# Mutating a minibinder against a PemK/MazF family toxin

Our target is a bacterial PemK/MazF family toxin from a type II toxin-antitoxin system.

Here is its sequence: MALPYFPRRGEVLVCDFDTGFQPPEMVKKRPVVVVSRRDSHSRRLCTVVPFSTTEPTPAMPWHHPLPHVTVPGLQAAAQMWAKCDMVATVSFERLNKPYVKTRQGRSYRELVLEAADMAAIETCLRAYLGL

And here is our starting minibinder: MRFESQAERIAYYAAILKILARQRRRHSREIRRLQRRKRRSGSRDERREAQEAIQQHRVRRAVQRLSAELARARYLELKRES

Structure prediction before any mutation:
Amino acid sequence: MALPYFPRRGEVLVCDFDTGFQPPEMVKKRPVVVVSRRDSHSRRLCTVVPFSTTEPTPAMPWHHPLPHVTVPGLQAAAQMWAKCDMVATVSFERLNKPYVKTRQGRSYRELVLEAADMAAIETCLRAYLGL
Amino acid sequence: MRFESQAERIAYYAAILKILARQRRRHSREIRRLQRRKRRSGSRDERREAQEAIQQHRVRRAVQRLSAELARARYLELKRES
Repeated sequence: MALPYFPRRGEVLVCDFDTGFQPPEMVKKRPVVVVSRRDSHSRRLCTVVPFSTTEPTPAMPWHHPLPHVTVPGLQAAAQMWAKCDMVATVSFERLNKPYVKTRQGRSYRELVLEAADMAAIETCLRAYLGL
Repeated sequence: MRFESQAERIAYYAAILKILARQRRRHSREIRRLQRRKRRSGSRDERREAQEAIQQHRVRRAVQRLSAELARARYLELKRES
């Protein structure tokens, strides 16, 4: 079911990369952060950077560490990495707001990265893209 | 992002700084290794490849230094507030 609202830049969502993506592209369901401007989402597309628990080897400047980030509804991890080299523009159909299951059904949770993390991710994207 | 305390937020940015410092030190070690390899090589192609790898590590390290500066600014700001 498609994301039913226009997400903010910095909002963390769960993205389904299963269909149409092939390794070494990002695959599986992954947490992602929205990096595109909210006012650009009118076509129900947004640009996201995925997180991964796999430590990058070798370490690259476009992999930003996110220690102790917990995404509701996903398995807790001590360490995640924003992998800017896997930036992708995806349909809202691939995106879901994070949720946990309760007796009353799905409880959706908002998670937004701090401005300092977003600035660091922007730096990493610029480095990757050669801008 | 949800932090339960100011101390938790400070520790988060301290952890980022530690990780980036370790990665920057790895780049510096690789640069030194490649500089030695370049000095010892009689092959023009090998020296050129080593120089290109040195430059890649320098660029990567410089970007990580910028990322560390952003985390450090936030870390210091939080310390002043506590």

Every structure and binding outcome here is a prediction drawn from a computed model, not a measurement.

## Trial 1: S67Y

Predicted binding after S67Y is far weaker. Ser67, on the binder's second helix, only grazes the target's Ala120, Thr123 and Cys124. With tyrosine there, the binder has no reliable placement. Perhaps the ring is hard to accommodate in this version of the interface. The starting design remains the current lead.

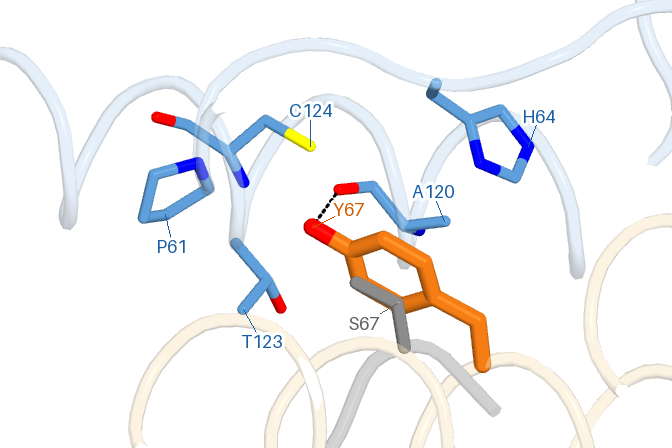
S67Y, with the old side chain in gray, the new one in orange, and target residues Pro61, His64, Ala120, Thr123 and Cys124 in blue. The close-ups each come from a single predicted structure, whose polar contacts are dashed; the discussion ignores those that don't recur across predictions.

## Trial 2: Y12M/Y13L

Predicted affinity for the Y12M/Y13L variant goes down sharply. On the binder's first helix, Tyr12 rests against the target's Pro67 and Val69 and hydrogen-bonds to Asp117. Its neighbor Tyr13 hydrogen-bonds to the target's Glu114 and touches Ala116. Neither replacement side chain can make those bonds, which may be why no convincing complex emerges, but we cannot divide the blame.

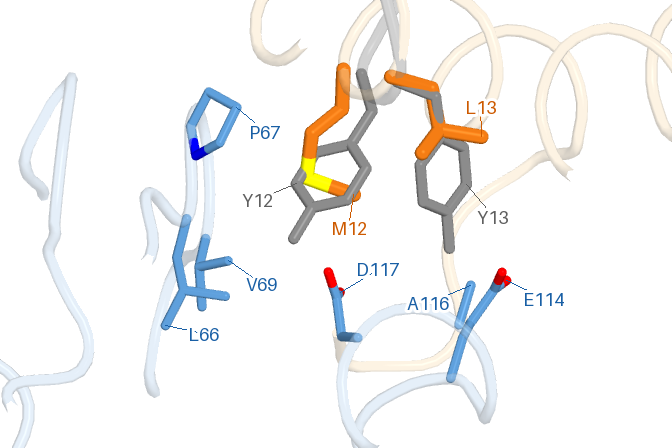
Y12M/Y13L laid onto the earlier pose, near target residues Pro67, Val69, Glu114, Ala116 and Asp117.

## Trial 3: Y12V

For the binder carrying Y12V, modelled association is strongly disfavored relative to the current lead. Its position on the target becomes uncertain, so replacing Tyr12 alone can do the damage. Valine presumably lacks the reach to cover the target's Pro67, and it has no hydroxyl to offer Asp117.

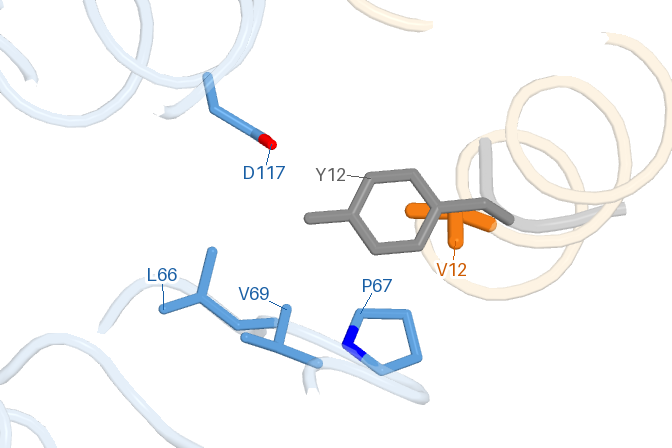
Y12V laid onto the earlier pose, with target residues Leu66, Pro67, Val69 and Asp117.

## Trial 4: R9H

If we apply R9H, binding is predicted to go up. Arg9, on the binder's first helix, forms a salt bridge with the target's Glu114. Histidine instead hydrogen-bonds to that glutamate and lies against it, so a compact ring may fit better than a long, flexible chain. The gain comes even though binder Arg22 loses its salt bridge to the target's Glu55. We carry R9H forward.

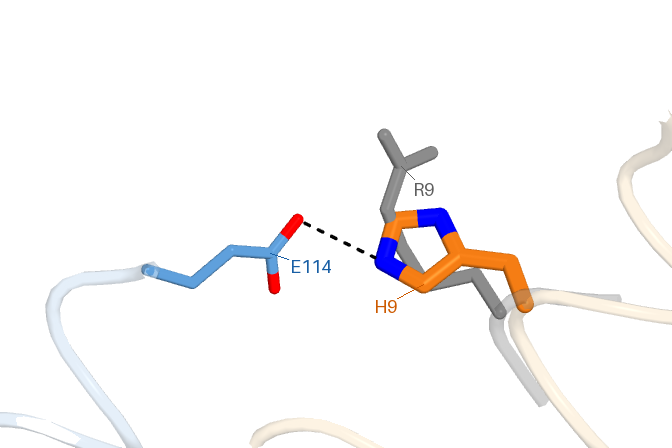
R9H beside the target's Glu114.

## Trial 5: M1H/S67L

Computed binding after M1H/S67L is much weaker. In the current lead, Met1 sits in a loop against the target's Val69, Leu111 and Leu113, with a backbone hydrogen bond to Val112. Histidine is probably a poorer match for that greasy patch, while leucine adds bulk facing the target's helix near Ala120. With no dependable pose to inspect, we could suspect either mutation.

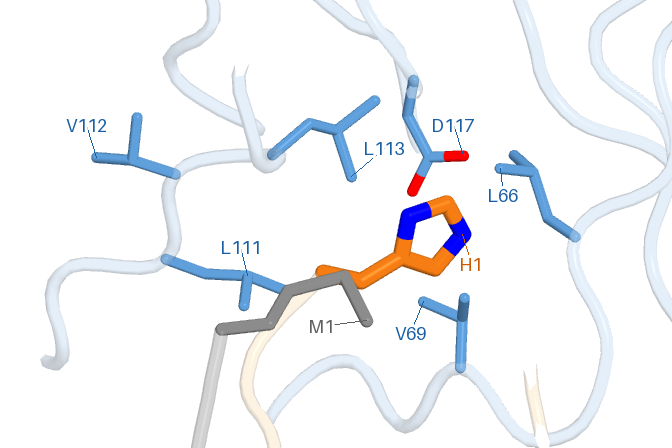
M1H laid onto the earlier pose, near target residues Val69, Leu111, Val112 and Leu113.

## Trial 6: R74Q

Predicted affinity for the R74Q variant falls steeply. Arg74, on the binder's second helix, makes a salt bridge with the target's Glu114 and leans on Ala116. Glutamine is shorter and neutral, and the variant cannot be placed with confidence. That suggests this charge pair helps hold the helix in position.

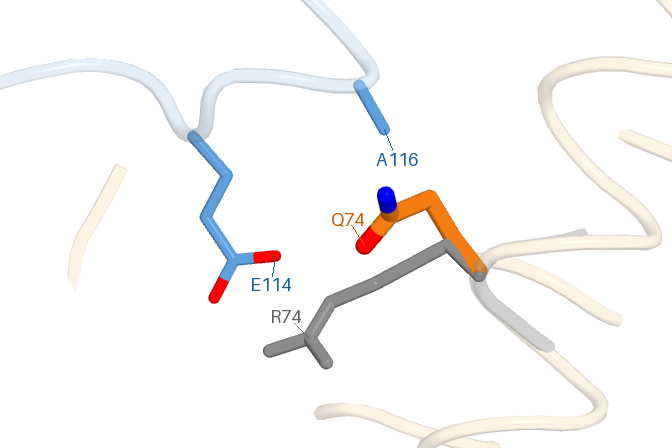
R74Q laid onto the earlier pose, with target residues Glu114 and Ala116.

## Trial 7: S67Y

For the binder carrying S67Y, now alongside His9, predicted association is heavily disfavored relative to the current lead. Serine's light touch on the target's Ala120, Thr123 and Cys124 again gives way to an uncertain complex. Evidently R9H is not enough to make this tyrosine acceptable.

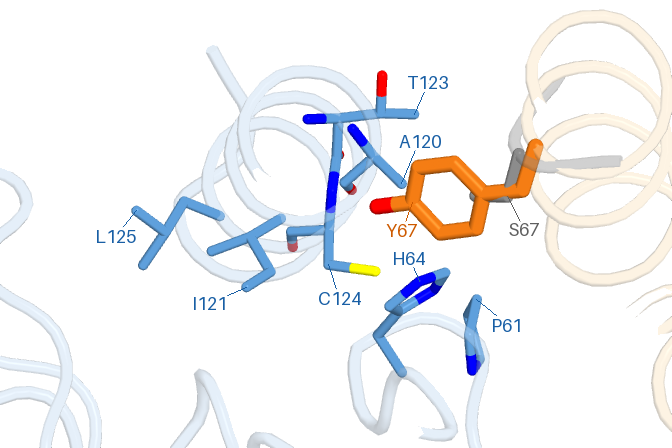
S67Y among target residues including Pro61, His64, Ala120, Thr123 and Cys124.

## Trial 8: Q23M

If we apply Q23M, binding is expected to stay about flat. Gln23, on the binder's first helix, rests on the target's Ala59. Methionine keeps that contact and also reaches Trp81. Notice that extra hydrophobic contact need not bring a predicted gain. We keep the glutamine.

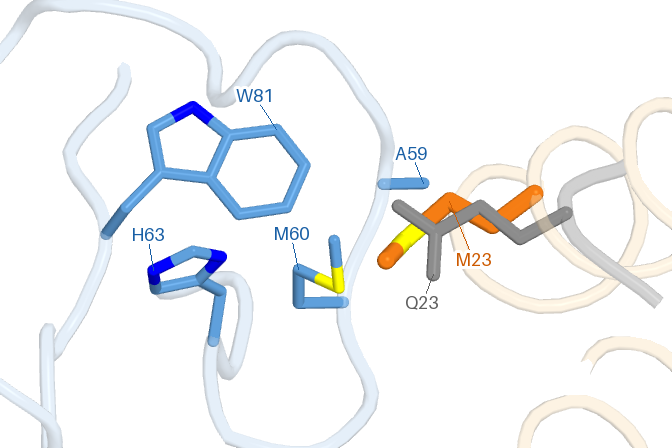
Q23M with target residues Ala59, Met60, His63 and Trp81.

## Trial 9: I19Q/L70A

Modelled binding after I19Q/L70A is weaker. Ile19 on the binder's first helix covers the target's Pro65 and Trp81, while Leu70 on the second covers Ala119 and Ala120.

The variant sits differently. Its Gln19 touches the target's Tyr5 and Glu110 and hydrogen-bonds to Glu11 and Lys97, and its Ala70 finds no lasting partner. Reducing hydrophobic surface on both helices plausibly loosens the original site, though we cannot separate the mutations.

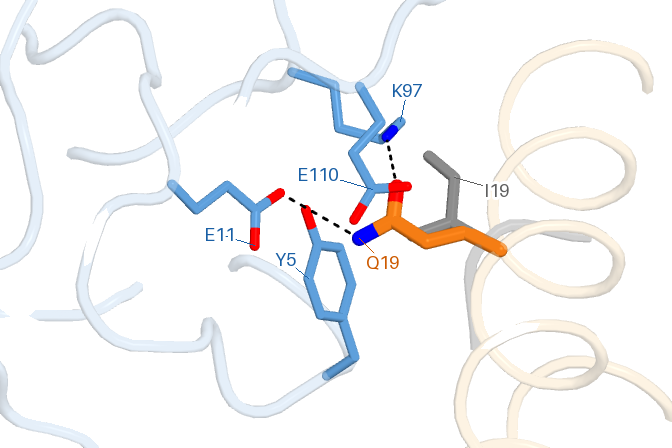
I19Q, with the old binder laid onto the new pose, near target residues Tyr5, Glu11, Lys97 and Glu110.

## Trial 10: H9E

Predicted affinity for the H9E variant drops a long way. The binder's His9 hydrogen-bonds to the target's Glu114, and with glutamate in its place we get no trustworthy arrangement. Arginine and histidine can both donate a hydrogen bond to that acid, whereas another acid would likely repel it.

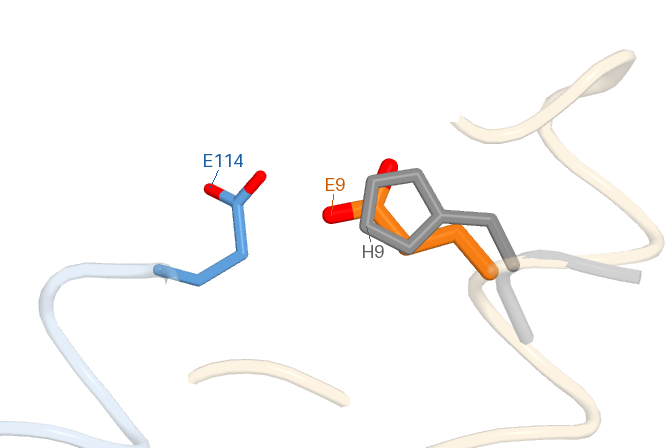
H9E beside the target's Glu114.

## Trial 11: Y12R/V63I

For the binder carrying Y12R/V63I, computed association is strongly disfavored relative to the current lead, and the pose is unresolved. Arginine could in principle pair with the target's Asp117, but it lacks the ring that Tyr12 lays against Pro67. Val63, on the binder's second helix, touches the target's Pro61 and Ala127, and isoleucine is a modest enlargement. Given Y12V, losing the tyrosine is the likelier cause.

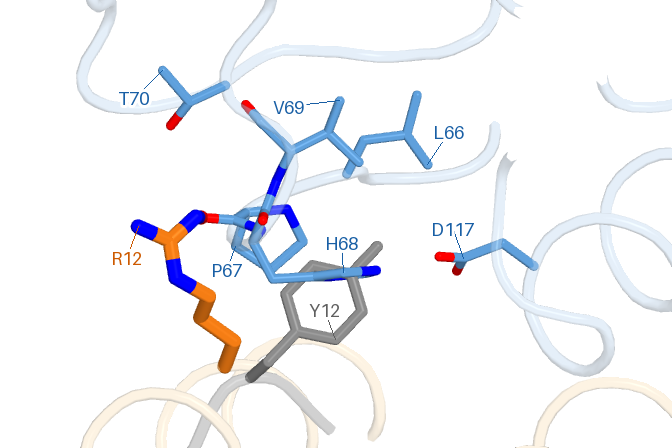
Y12R with target residues including Pro67, His68, Val69 and Asp117.

## Trial 12: A15L

If we apply A15L, binding is predicted to go down. Ala15, on the binder's first helix, sits against the target's Pro67. Leucine keeps that contact and adds His68, while binder Tyr12 regains the target's Val69. These contacts don't explain the loss. Alanine stays.

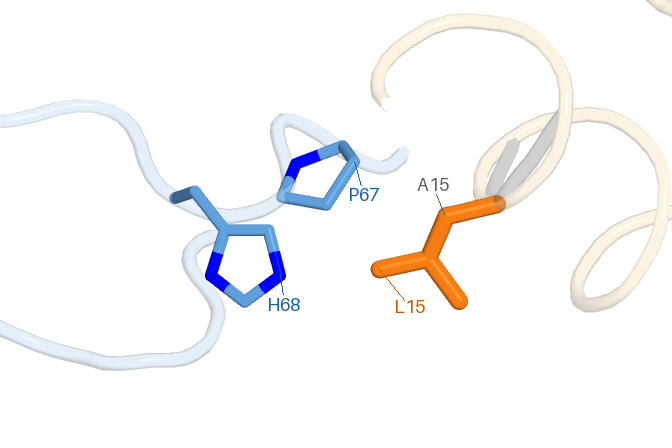
A15L with target residues Pro67 and His68.

## Trial 13: R60A

Predicted binding after R60A is stronger. Arg60, on the binder's second helix, lies against the target's Met60 and Pro61 without a salt bridge. Alanine still touches Pro61, and elsewhere binder Arg22 pairs with the target's Glu55 again. Removing a bulky, unpaired charge may let this nonpolar stretch of loop sit more comfortably. R60A joins R9H in the current lead.

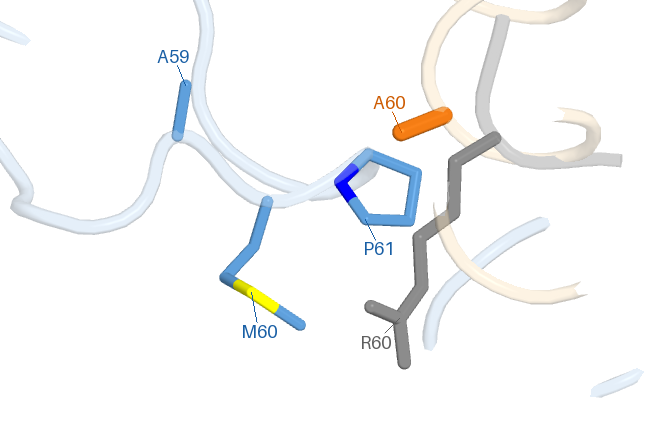
R60A with target residues Ala59, Met60 and Pro61.

## Trial 14: I16T/S67Y

Predicted affinity for the I16T/S67Y variant goes far down. Ile16, on the binder's first helix, presses on the target's Pro67, which threonine hardly reaches. The binder's Tyr67 engages more than serine does, hydrogen-bonding to the target's Thr123 and the backbone of Ala119 and Ala120.

But the pose shifts. Despite some new contacts, binder residues Tyr12, Tyr13 and Ile19 lose their packing against the target's Asp117, Ala116 and Trp81, respectively. Those losses may outweigh the new bonds, and either mutation could drive them.

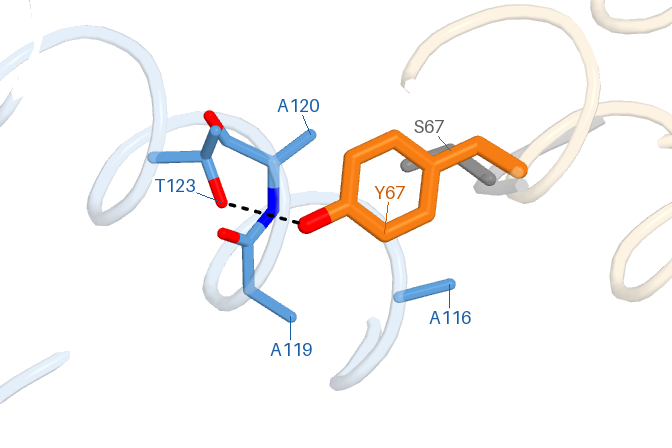
S67Y, with the old binder laid onto the new pose, near target residues Ala116, Ala119, Ala120 and Thr123.

## Trial 15: V63Y/S67Y

For the binder carrying V63Y/S67Y, predicted association is favored over the current lead. These positions lie a turn apart on the second helix. Where Val63 touches only the target's Pro61, Tyr63 also reaches Thr123 and Ala127. The binder's Tyr67 nestles against the target's His64, Ala120, Thr123 and Cys124, and hydrogen-bonds to the backbone of Pro61 and Cys124. Binder Gln23 and Gln64 also gain hydrogen bonds, to the target's Glu55 and Ala59 backbone respectively.

Why does S67Y fare differently here? The neighboring ring may help seat it between the target's loop and helix, and binder Ala60 may leave room. Neither tyrosine is tested alone on this lead, so we credit the pair and carry both forward.

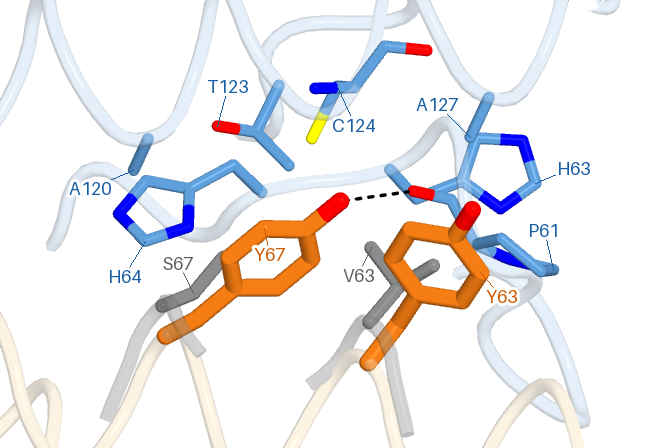
V63Y/S67Y with target residues including Pro61, His64, Ala120, Thr123, Cys124 and Ala127.

## Trial 16: R22T

If we apply R22T, modelled binding stays roughly level. Arg22, on the binder's first helix, forms a salt bridge with the target's Glu55, while threonine makes no persistent contact. That bridge appears dispensable, perhaps because binder Gln23 and Arg26 also engage Glu55 in the current lead. We keep the arginine.

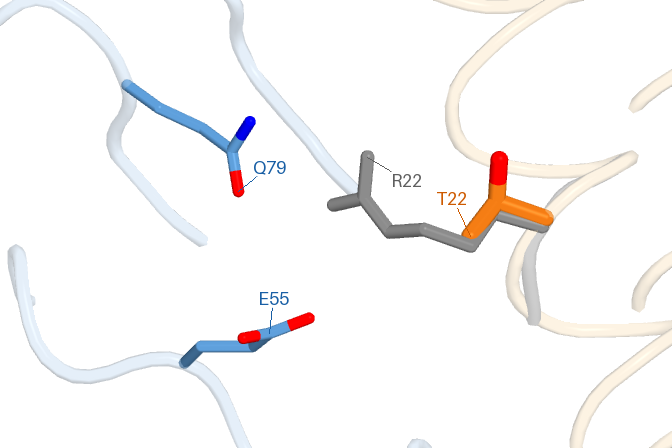
R22T with target residues Glu55 and Gln79.

## Trial 17: I16F/L66N

Predicted binding after I16F/L66N is far weaker, with no well-defined complex. The binder's Ile16 fits against the target's Pro67, where phenylalanine may be too bulky. Leu66, on the binder's second helix, only brushes the target's Thr123, but asparagine is a poorer helix former. Either could matter, and we keep neither.

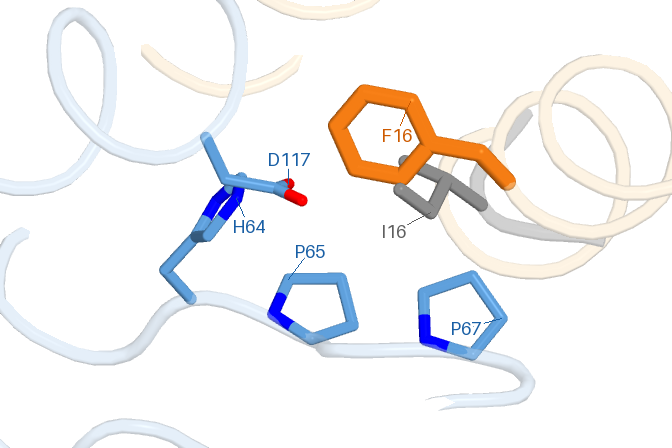
I16F with target residues His64, Pro65, Pro67 and Asp117.

## The final design: R9H/R60A/V63Y/S67Y

Our best design comes from trial 15 and is predicted to bind far better than the start, with a confidently modelled interface.

Here is its sequence: MRFESQAEHIAYYAAILKILARQRRRHSREIRRLQRRKRRSGSRDERREAQEAIQQHRVARAYQRLYAELARARYLELKRES

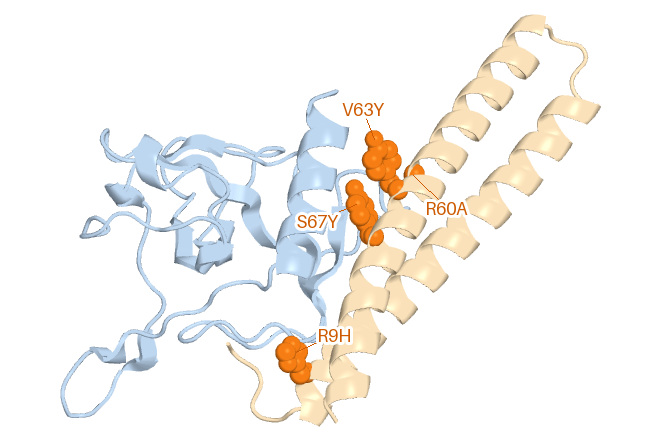
The whole final complex, with the target in pale blue, the binder in pale orange and the R9H/R60A/V63Y/S67Y side chains as orange spheres.

## What this target wants from a binder

The predictions favor hydrogen-bond donors around the target's acidic Glu114 and Asp117. The binder's His9, Tyr13 and positively charged Arg74 serve the former, and Tyr12 serves the latter.

They also favor well-sized nonpolar side chains. Binder Ala15, Ile16, Ile19 and Leu20 cover the target's Pro65, Pro67 and Trp81, while binder Leu70 covers Ala119 and Ala120. Around the target's Pro61 and the adjacent helix, the preferred binder has a small residue at 60 and tyrosines together at 63 and 67.

What should we avoid on the binder? The predictions disfavor an acid at 9, losing the tyrosine at 12, leucine at 15, neutral glutamine at 74, and Tyr67 without Tyr63. Mutations at 1, 13, 16, 19, 66 and 70 fare badly too, but only in combinations, so those warnings are less certain.